# Redesigning a Helical Minibinder Against a Bacteroidota Single-Stranded DNA-Binding Protein

The target is a single-stranded DNA-binding protein from Bacteroidota; the sequence shown may be one domain of it.

Target sequence: MEIIGRVTKDAQVRKLKDGRELVAFSIAINDHYKTKSGEKREETTYINCSYWVNVKAAELIRKGGIVSLFGRIGLNAYKSMDGDFHAHLTFHVNAFKVIAQQKKGTAKEYQPVSAGADNDDLPF

Starting binder: GPDDEDDEAIRRAFLSLVRTARRLLRRTGDRREFRRVIRKIMELAEELGMYDLAREVEREFREFERQ

A model of the two together, with the target as the first chain:
Amino acid sequence: MEIIGRVTKDAQVRKLKDGRELVAFSIAINDHYKTKSGEKREETTYINCSYWVNVKAAELIRKGGIVSLFGRIGLNAYKSMDGDFHAHLTFHVNAFKVIAQQKKGTAKEYQPVSAGADNDDLPF
Amino acid sequence: GPDDEDDEAIRRAFLSLVRTARRLLRRTGDRREFRRVIRKIMELAEELGMYDLAREVEREFREFERQ
Repeated sequence: MEIIGRVTKDAQVRKLKDGRELVAFSIAINDHYKTKSGEKREETTYINCSYWVNVKAAELIRKGGIVSLFGRIGLNAYKSMDGDFHAHLTFHVNAFKVIAQQKKGTAKEYQPVSAGADNDDLPF
Repeated sequence: GPDDEDDEAIRRAFLSLVRTARRLLRRTGDRREFRRVIRKIMELAEELGMYDLAREVEREFREFERQ
């Protein structure tokens, strides 16, 4: 399965208790369509991604970059410390390609709206 | 009560997962992956004891498969 999206924050290396390491990041996937009345609609899907093959991939998966990801959909469901229930689609990345990078030193202008309902703007 | 609100929040979250999975299927055409993901969502609903929700997820899946 291939998905394509914009990286929302620089990828980070995470180390598990058992010593395994992974590259963690999130992408935004935008969908545009028109209703029957001709009204334009936009939907954004945020997906938390993990890549286990090579931690050096974190150097390539940068905020604002466009990536193509090959892998499988997973699920994560949990109850937060506040008691709120959360459920998210995840993506286990087997292979990736960087389609485009954001220019160095130039910040991409964001829409001011947060990507999700968690403690970080665009976290996992 | 608060338990009723929790059940409604869980229901909304699971139905949002189904809608997201349908969008990804439309982009990719990967019906096998869609079936696998929907089955996982149904299993989670059953583990929570929310059998009506699991049946609703199954209905959403069957309606999409006919398209």

Every structure, contact and binding effect described here is a structure prediction model's presumably reasonable guess, not a laboratory measurement.

## E33S/R66A

The starting design is the current lead. On its second helix, Glu33 packs on the target's Met1 and Ile73 and hydrogen-bonds to the backbone of Ile73. Arg66, on the third helix, has no steady target contact. The variant shortens the first to serine and the second to alanine.

Following E33S/R66A, this binder is predicted to bind the target more weakly, so the lead stands. Ser33 only grazes Met1 and Ile73, and the hydrogen bond is gone. The shorter side chain probably reaches too little of the target, though R66A was changed alongside it.

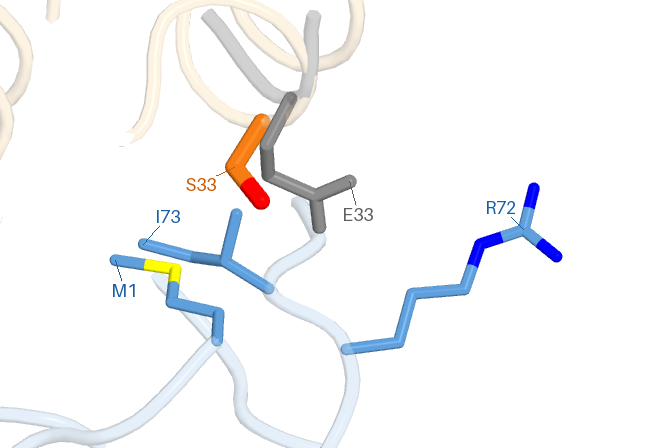
Close-up of E33S, with the old side chain in gray, the new one in orange, and the target's Met1, Arg72 and Ile73 in blue. The close-ups each come from a single predicted structure, whose polar contacts are dashed; the discussion ignores those that don't recur across predictions.

## A21K/L24E

Both mutations are on the first helix. Ala21 makes only slight contact with the target's Leu89, while Leu24 packs on the target's Ile47 and Ile73. Each position receives a charged side chain.

The computed verdict on A21K/L24E: a large loss. Neither mutation is kept. The model gives no reliable pose, so there are no new contacts to read. A likely contributor is Glu24, whose charge is poorly suited to two isoleucines.

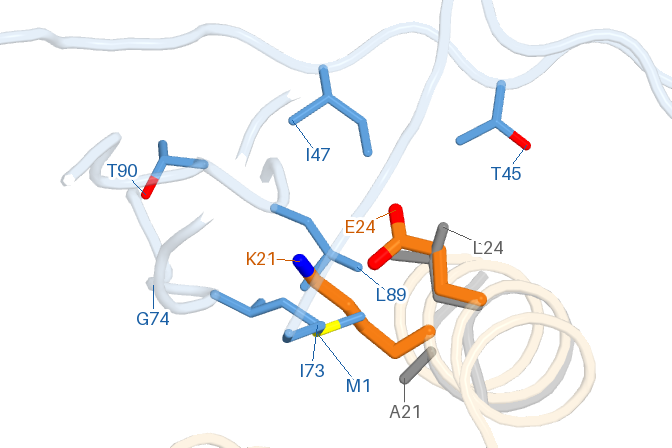
Close-up of L24E and A21K, with the variant laid onto the earlier design's pose, near the target's Met1, Ile47, Ile73 and Leu89.

## I10D/R23E

Ile10, near the start of the first helix, packs on the target's Phe85. Further along, Arg23 packs on the target's Glu43 and hydrogen-bonds to Thr45. Both become acidic.

If the binder is given I10D/R23E, it will likely bind the target much worse, and the lead is unchanged. Asp10 still touches Phe85, but Glu23 loses both of the arginine's contacts and now sits near the target's Asp31. Repulsion between like charges is the probable problem at position 23.

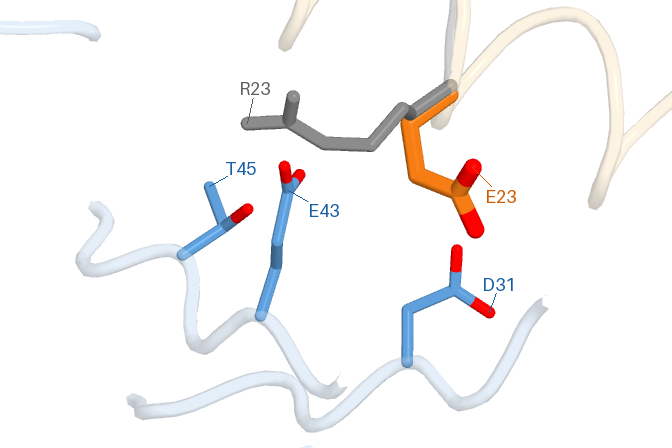
Close-up of R23E, with the target's Asp31, Glu43 and Thr45.

## L17A/L48A

Leu17, midway along the first helix, packs on the target's Leu75, Ala87, His88 and Leu89. Leu48, at the end of the second helix, packs on the target's Phe85. Both are cut back to alanine.

Predicted affinity following L17A/L48A, with the current lead as reference, decreases, and the variant is dropped. Ala17 keeps only Leu89, and Ala48 has little left of Phe85. The likely cause is lost hydrophobic surface, but the two truncations cannot be separated.

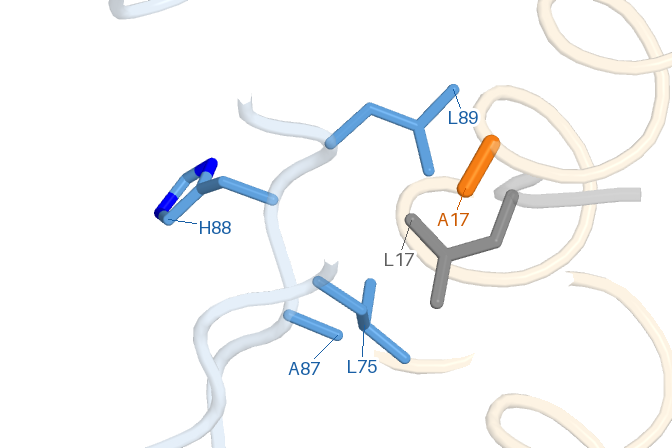
Close-up of L17A, with the target's Leu75, Ala87, His88 and Leu89.

## A21V/V37N

This variant enlarges Ala21, which lies lightly against the target's Leu89, and makes Val37 polar. Val37 is on the second helix and packs on the target's Ile73.

With A21V/V37N in place, the binder appears in the predictions to underperform the current lead by a wide margin. The lead carries on without them. No trustworthy pose emerges, so the new contacts are unknown. Asparagine's polar side chain is probably a poor partner for Ile73, but A21V may share the blame.

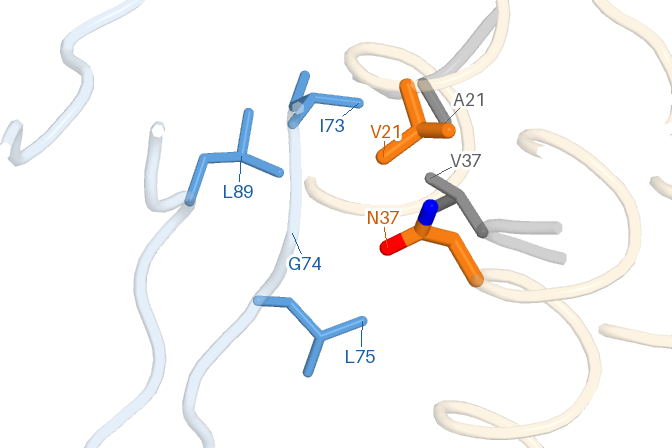
Close-up of V37N and A21V, with the target's Ile73, Gly74, Leu75 and Leu89.

## A21K/T28V

Lysine is tried again at position 21, this time with a valine for Thr28, which packs on the target's Met1 near the end of the first helix.

Following A21K/T28V, this binder is predicted to bind the target far more weakly, and the lead holds. The interface cannot be modelled with confidence. Valine is close to threonine in size and should tolerate Met1, so the known contacts do not explain the loss.

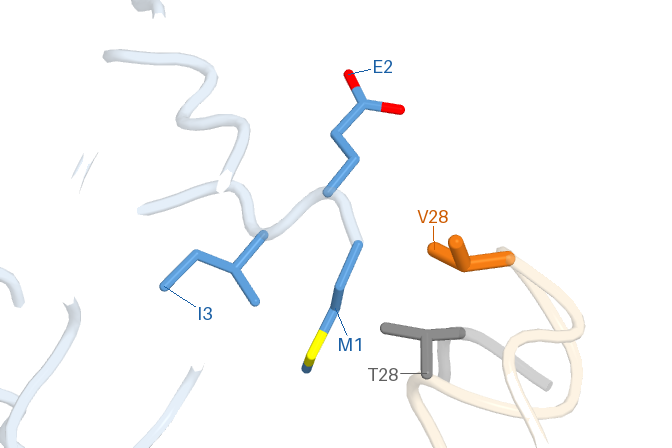
Close-up of T28V, with the target's Met1, Glu2 and Ile3.

## A13S/E33K

Ala13 packs on the target's Phe85 from the first helix. Glu33 contacts the target's Met1 and Ile73, including the hydrogen bond to the backbone of Ile73. The variant makes the first polar and reverses the charge of the second.

The computed verdict on A13S/E33K: a large loss. Both mutations are discarded. With no dependable pose, the reason stays tentative, but a positive charge at position 33 may be repelled by the target's nearby Arg72.

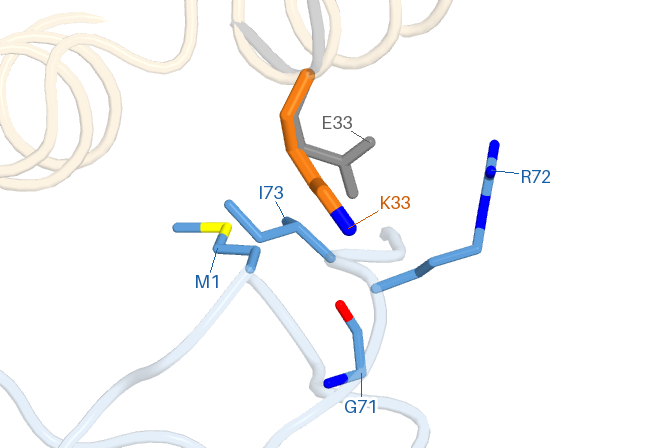
Close-up of E33K, with the variant laid onto the earlier design's pose, near the target's Met1, Gly71, Arg72 and Ile73.

## L17K/R27V

Leu17 covers the target's Leu75, Ala87, His88 and Leu89. Arg27, later in the first helix, packs on the target's Ile29 and forms a salt bridge with Asp31. Here the hydrophobic residue becomes charged and the charged one hydrophobic.

If the binder is given L17K/R27V, it will likely bind the target worse, and the lead is retained. Lys17 loses Leu75 but keeps the other three contacts. Val27 still touches Ile29 and Asp31 but cannot form a salt bridge. The binder's Arg26 moves onto Asp31 and Tyr33 of the target, apparently without making up for that lost charge pairing.

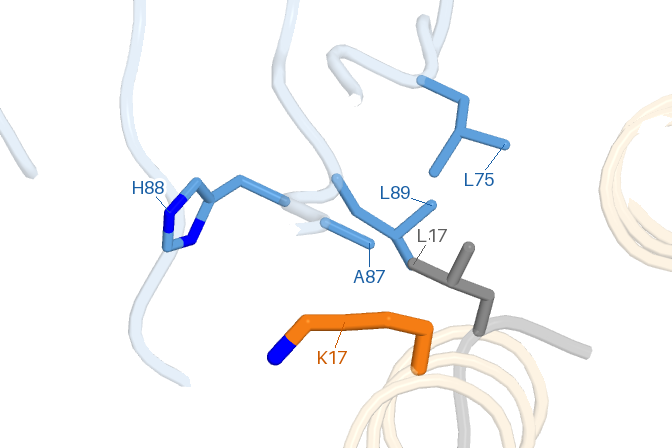
Close-up of L17K, with the target's Leu75, Ala87, His88 and Leu89.

## A13G/R36Q

Ala13 packs on the target's Phe85. Arg36, on the second helix, packs on the target's Arg72 despite their like charges and hydrogen-bonds to the backbone of Ile73. The variant removes one side chain and the charge of the other.

Predicted affinity following A13G/R36Q, with the current lead as reference, decreases, so neither mutation is carried forward. Gly13 and Gln36 both lack steady target contacts. The loss probably reflects those missing contacts, in unknown proportions.

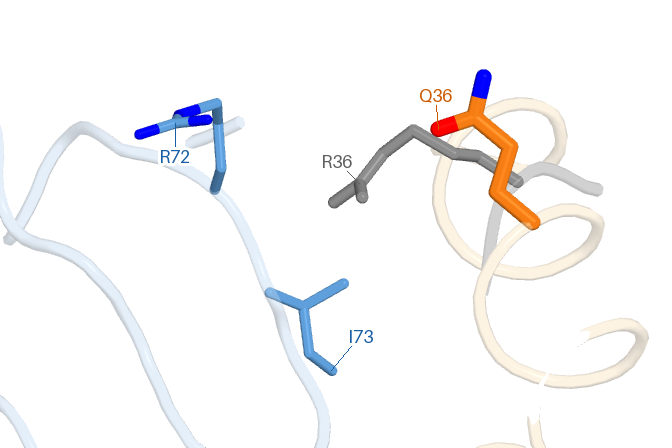
Close-up of R36Q, with the target's Arg72 and Ile73.

## L24R/I41L

Leu24 packs on the target's Ile47 and Ile73, and Ile41, on the second helix, packs on the target's Leu75. One mutation introduces a charge; the other swaps similar hydrophobic residues.

With L24R/I41L in place, the binder appears in the predictions to fall far short of the current lead, which remains in use. No reliable pose is available. Arginine's charge is probably unwelcome against the two isoleucines, while the effect of I41L remains unresolved.

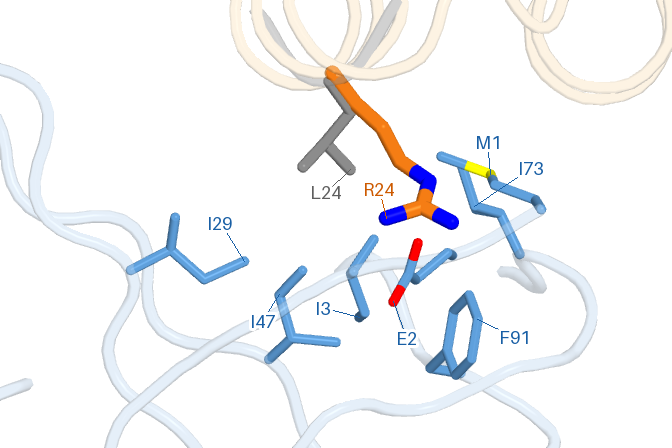
Close-up of L24R, with the variant laid onto the earlier design's pose, near the target's Met1, Ile29, Ile47 and Ile73.

## L17F/I41Y

Leu17 and Ile41 approach the target's Leu75 from different helices, and Leu17 also covers Ala87, His88 and Leu89. Both are replaced by larger aromatic residues.

Following L17F/I41Y, this binder is predicted to bind the target far more weakly, leaving the lead as it was. The model offers no firm placement for either ring. Excess bulk is a reasonable suspicion, but not one the contacts can confirm.

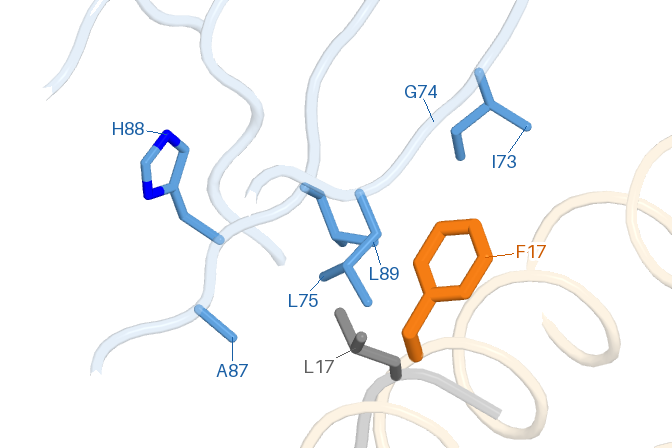
Close-up of L17F, with the target's Gly74, Leu75, Ala87, His88 and Leu89.

## F14L/V57I

Phe14, on the first helix, packs on the target's Phe85. Val57, on the third, has no steady target contact. The variant swaps the aromatic ring for a smaller hydrophobic side chain and slightly enlarges the valine.

The computed verdict on F14L/V57I: a gain. Both mutations are carried forward in a new current lead. Leu14 still packs on Phe85, and Ile57 still has no steady target contact. The contacts therefore do not explain the improvement or show which mutation matters.

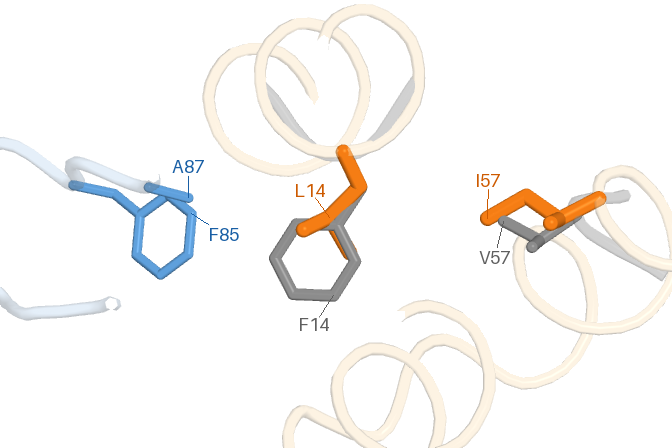
Close-up of F14L and V57I, with the target's Phe85 and Ala87.

## R23Q/R36K

In the new lead, Arg23 hydrogen-bonds to the target's Thr45, and Arg36 hydrogen-bonds to the backbone of Ile73 beside the like-charged Arg72. Glutamine removes the first charge; lysine preserves the second.

If the binder is given R23Q/R36K, it will likely bind the target much worse, so the lead does not change. Gln23 hydrogen-bonds to Glu43 and Thr45, but Lys36 has no steady contact. Nearby, the binder's Glu33 loses Ile73, and Arg26 replaces Arg27 as the partner of the target's Asp31. Keeping a positive charge at position 36 is evidently not enough to keep its contact.

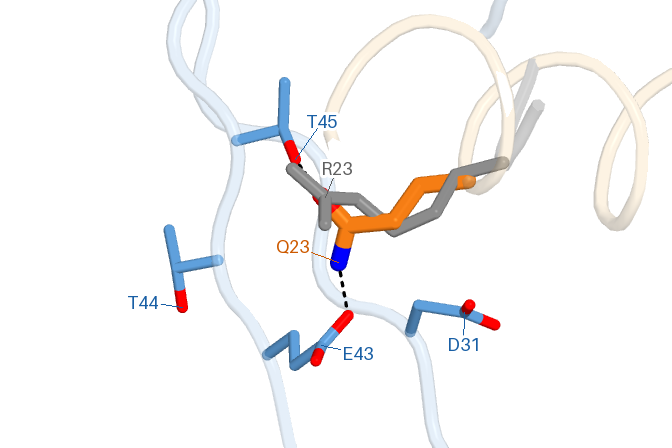
Close-up of R23Q, with the target's Asp31, Glu43, Thr44 and Thr45.

## L17F/L24F

Leu17 packs on the target's Ala87, His88 and Leu89; Leu24 packs on its Met1, Ile47 and Ile73. Both become phenylalanine.

Predicted affinity following L17F/L24F, with the current lead as reference, decreases sharply, and the variant is rejected. Yet Phe17 adds Leu75 and Phe24 adds Ile29 to the contacts already present. Elsewhere, the binder's Ala13 loses Phe85 and Arg27 loses Ile29. The larger rings may disturb the neighboring contacts.

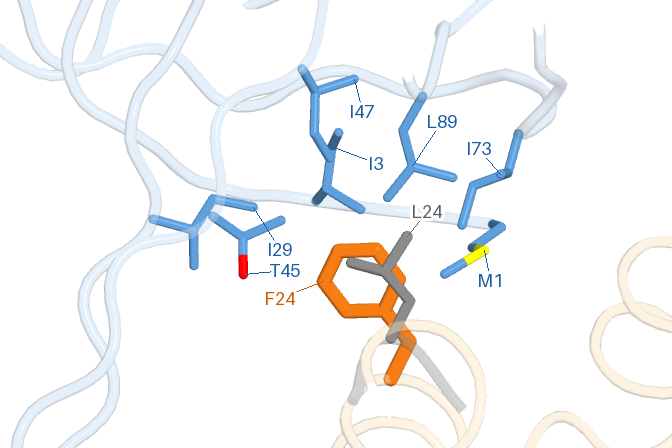
Close-up of L24F, with the target's Met1, Ile29, Thr45, Ile47 and Ile73.

## R23L/E33D

Arg23 hydrogen-bonds to the target's Thr45. Glu33 packs on the target's Met1, Arg72 and Ile73 and hydrogen-bonds to the backbone of Ile73. The variant makes position 23 hydrophobic and shortens the acid at 33.

With R23L/E33D in place, the binder appears in the predictions to underperform the current lead by a wide margin, and neither mutation is kept. Leu23 packs on Asp31, Glu43 and Thr45, while Asp33 retains only Met1. A hydrophobic side chain probably suits that polar, acidic patch poorly, although E33D also costs contacts.

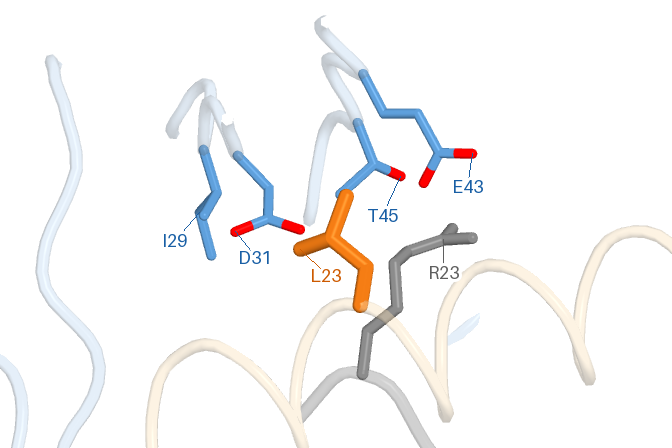
Close-up of R23L, with the target's Ile29, Asp31, Glu43 and Thr45.

## L17H/E33V

Histidine replaces Leu17, which packs on the target's Ala87, His88 and Leu89. Valine replaces Glu33, removing its charge and its hydrogen bond to the backbone of Ile73.

Following L17H/E33V, this binder is predicted to bind the target far more weakly, and the lead stays in place. No confident complex is modelled. Valine cannot replace the glutamate's hydrogen bond, a plausible contributor, but L17H may matter as well.

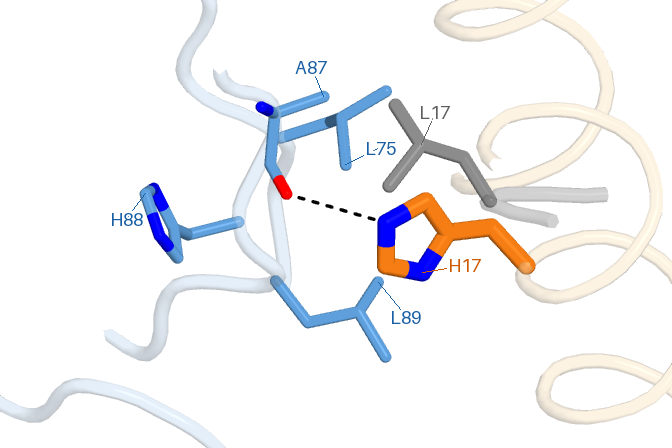
Close-up of L17H, with the target's Leu75, Ala87, His88 and Leu89.

## L17P/T20G

Leu17 packs on the target's Ala87, His88 and Leu89, and Thr20, one turn later, packs on Leu89. Proline and glycine, both usually unfavorable within helices, replace them.

The computed verdict on L17P/T20G: a gain. Both mutations join F14L/V57I in the new current lead. Pro17 packs on Leu75, Ala87 and Leu89, while Gly20 scarcely meets Thr45 and Leu89. The binder's Leu24 gains Thr45, and its Phe34 gains Met1 and Ile73, although Glu33 loses Ile73. Phe34's added hydrophobic contact may help, but the two mutations are not separated.

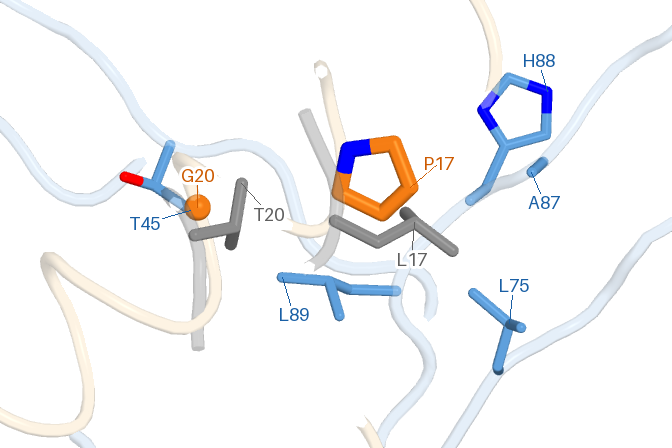
Close-up of L17P and T20G, with the target's Thr45, Leu75, Ala87, His88 and Leu89.

## E33Q/L48I

In this lead, Glu33 packs on the target's Met1 and forms a salt bridge with Arg72. Leu48 packs on the target's Phe85. The mutations neutralize the acid and change the shape of the hydrophobic side chain.

If the binder is given E33Q/L48I, it will likely bind the target worse, so the lead is left unaltered. Gln33 packs on Met1, Arg72 and Ile73 and hydrogen-bonds to the backbone of Ile73, but Ile48 has no steady contact. The lost salt bridge may outweigh those gains, with L48I a possible second cause.

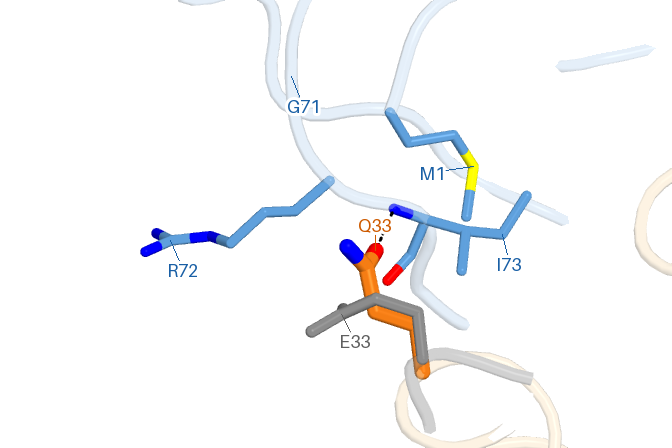
Close-up of E33Q, with the target's Met1, Gly71, Arg72 and Ile73.

## A21Y/R27N

Ala21 still lies lightly against the target's Leu89. Arg27 packs on Ile29, hydrogen-bonds to the backbone of Asn30 and forms a salt bridge with Asp31. The variant puts a large aromatic at the first position and a neutral, shorter side chain at the second.

Predicted affinity following A21Y/R27N, with the current lead as reference, decreases sharply, and both mutations are dropped. There is no confident pose. Asparagine cannot supply arginine's charge to Asp31, a likely part of the loss, while the share due to A21Y is unknown.

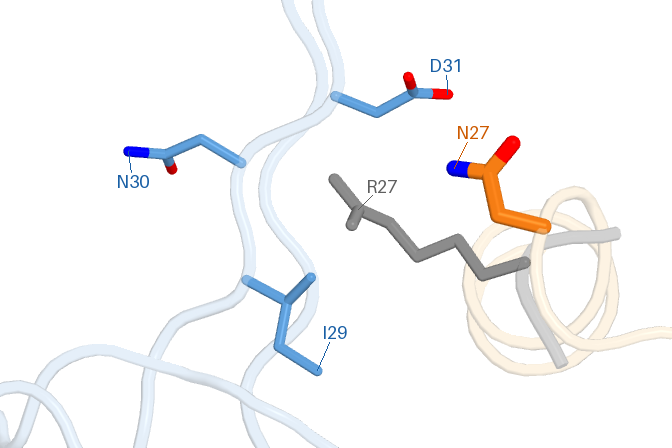
Close-up of R27N, with the target's Ile29, Asn30 and Asp31.

## The final design

The overall best is the starting binder with F14L, V57I, L17P and T20G. It is predicted to bind far better than the start.

Final binder: GPDDEDDEAIRRALLSPVRGARRLLRRTGDRREFRRVIRKIMELAEELGMYDLAREIEREFREFERQ

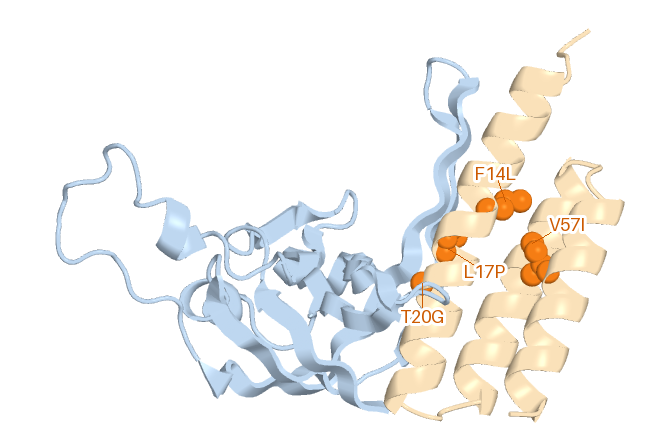
The whole final complex, with the target in pale blue, the binder in pale orange, and the side chains that differ from the start as orange spheres.

## What this target wants from a binder

The predictions favor a two-helix face that pairs hydrophobic contacts with well-placed charges. On the first helix, Ala13 and Leu14 meet the target's Phe85, joined from the second helix by Leu44 and Leu48. Small residues suit position 13, but glycine and serine both appear in losing pairs. Leucine is favored at 14, with the caveat that F14L arrived with V57I.

Position 24 favors leucine against Thr45 and Ile47. Acidic, basic and larger aromatic replacements all accompany large predicted losses. Position 17 is less simple: alanine, lysine, phenylalanine and histidine occur in losing variants, while proline occurs in a winning one alongside T20G. That is a result for this binder, not a general case for proline in helices.

Arginine is favored at 23, near Glu43 and Thr45, and at 27, beside Asp31. At 36, arginine reaches the backbone of Ile73 despite the nearby Arg72; neither glutamine nor lysine keeps that contact. Glutamate is favored at 33, where it can pair with Arg72. Serine, lysine, aspartate, valine and glutamine all fare worse there, always with a second mutation present.

Val37 and Ile41 supply hydrophobic contacts to Ile73, Gly74 and Leu75, and the predictions give no support for asparagine at 37 or for leucine or tyrosine at 41. Ala21 is best left small: lysine, valine and tyrosine all appear in heavily losing pairs, though none was tested alone. Above all, the predictions advise against placing charges on the isoleucine patch, acids near Asp31 and Glu43, or extra bulk where the helix already fits closely. More contacts alone do not ensure a better prediction, as L17F/L24F shows.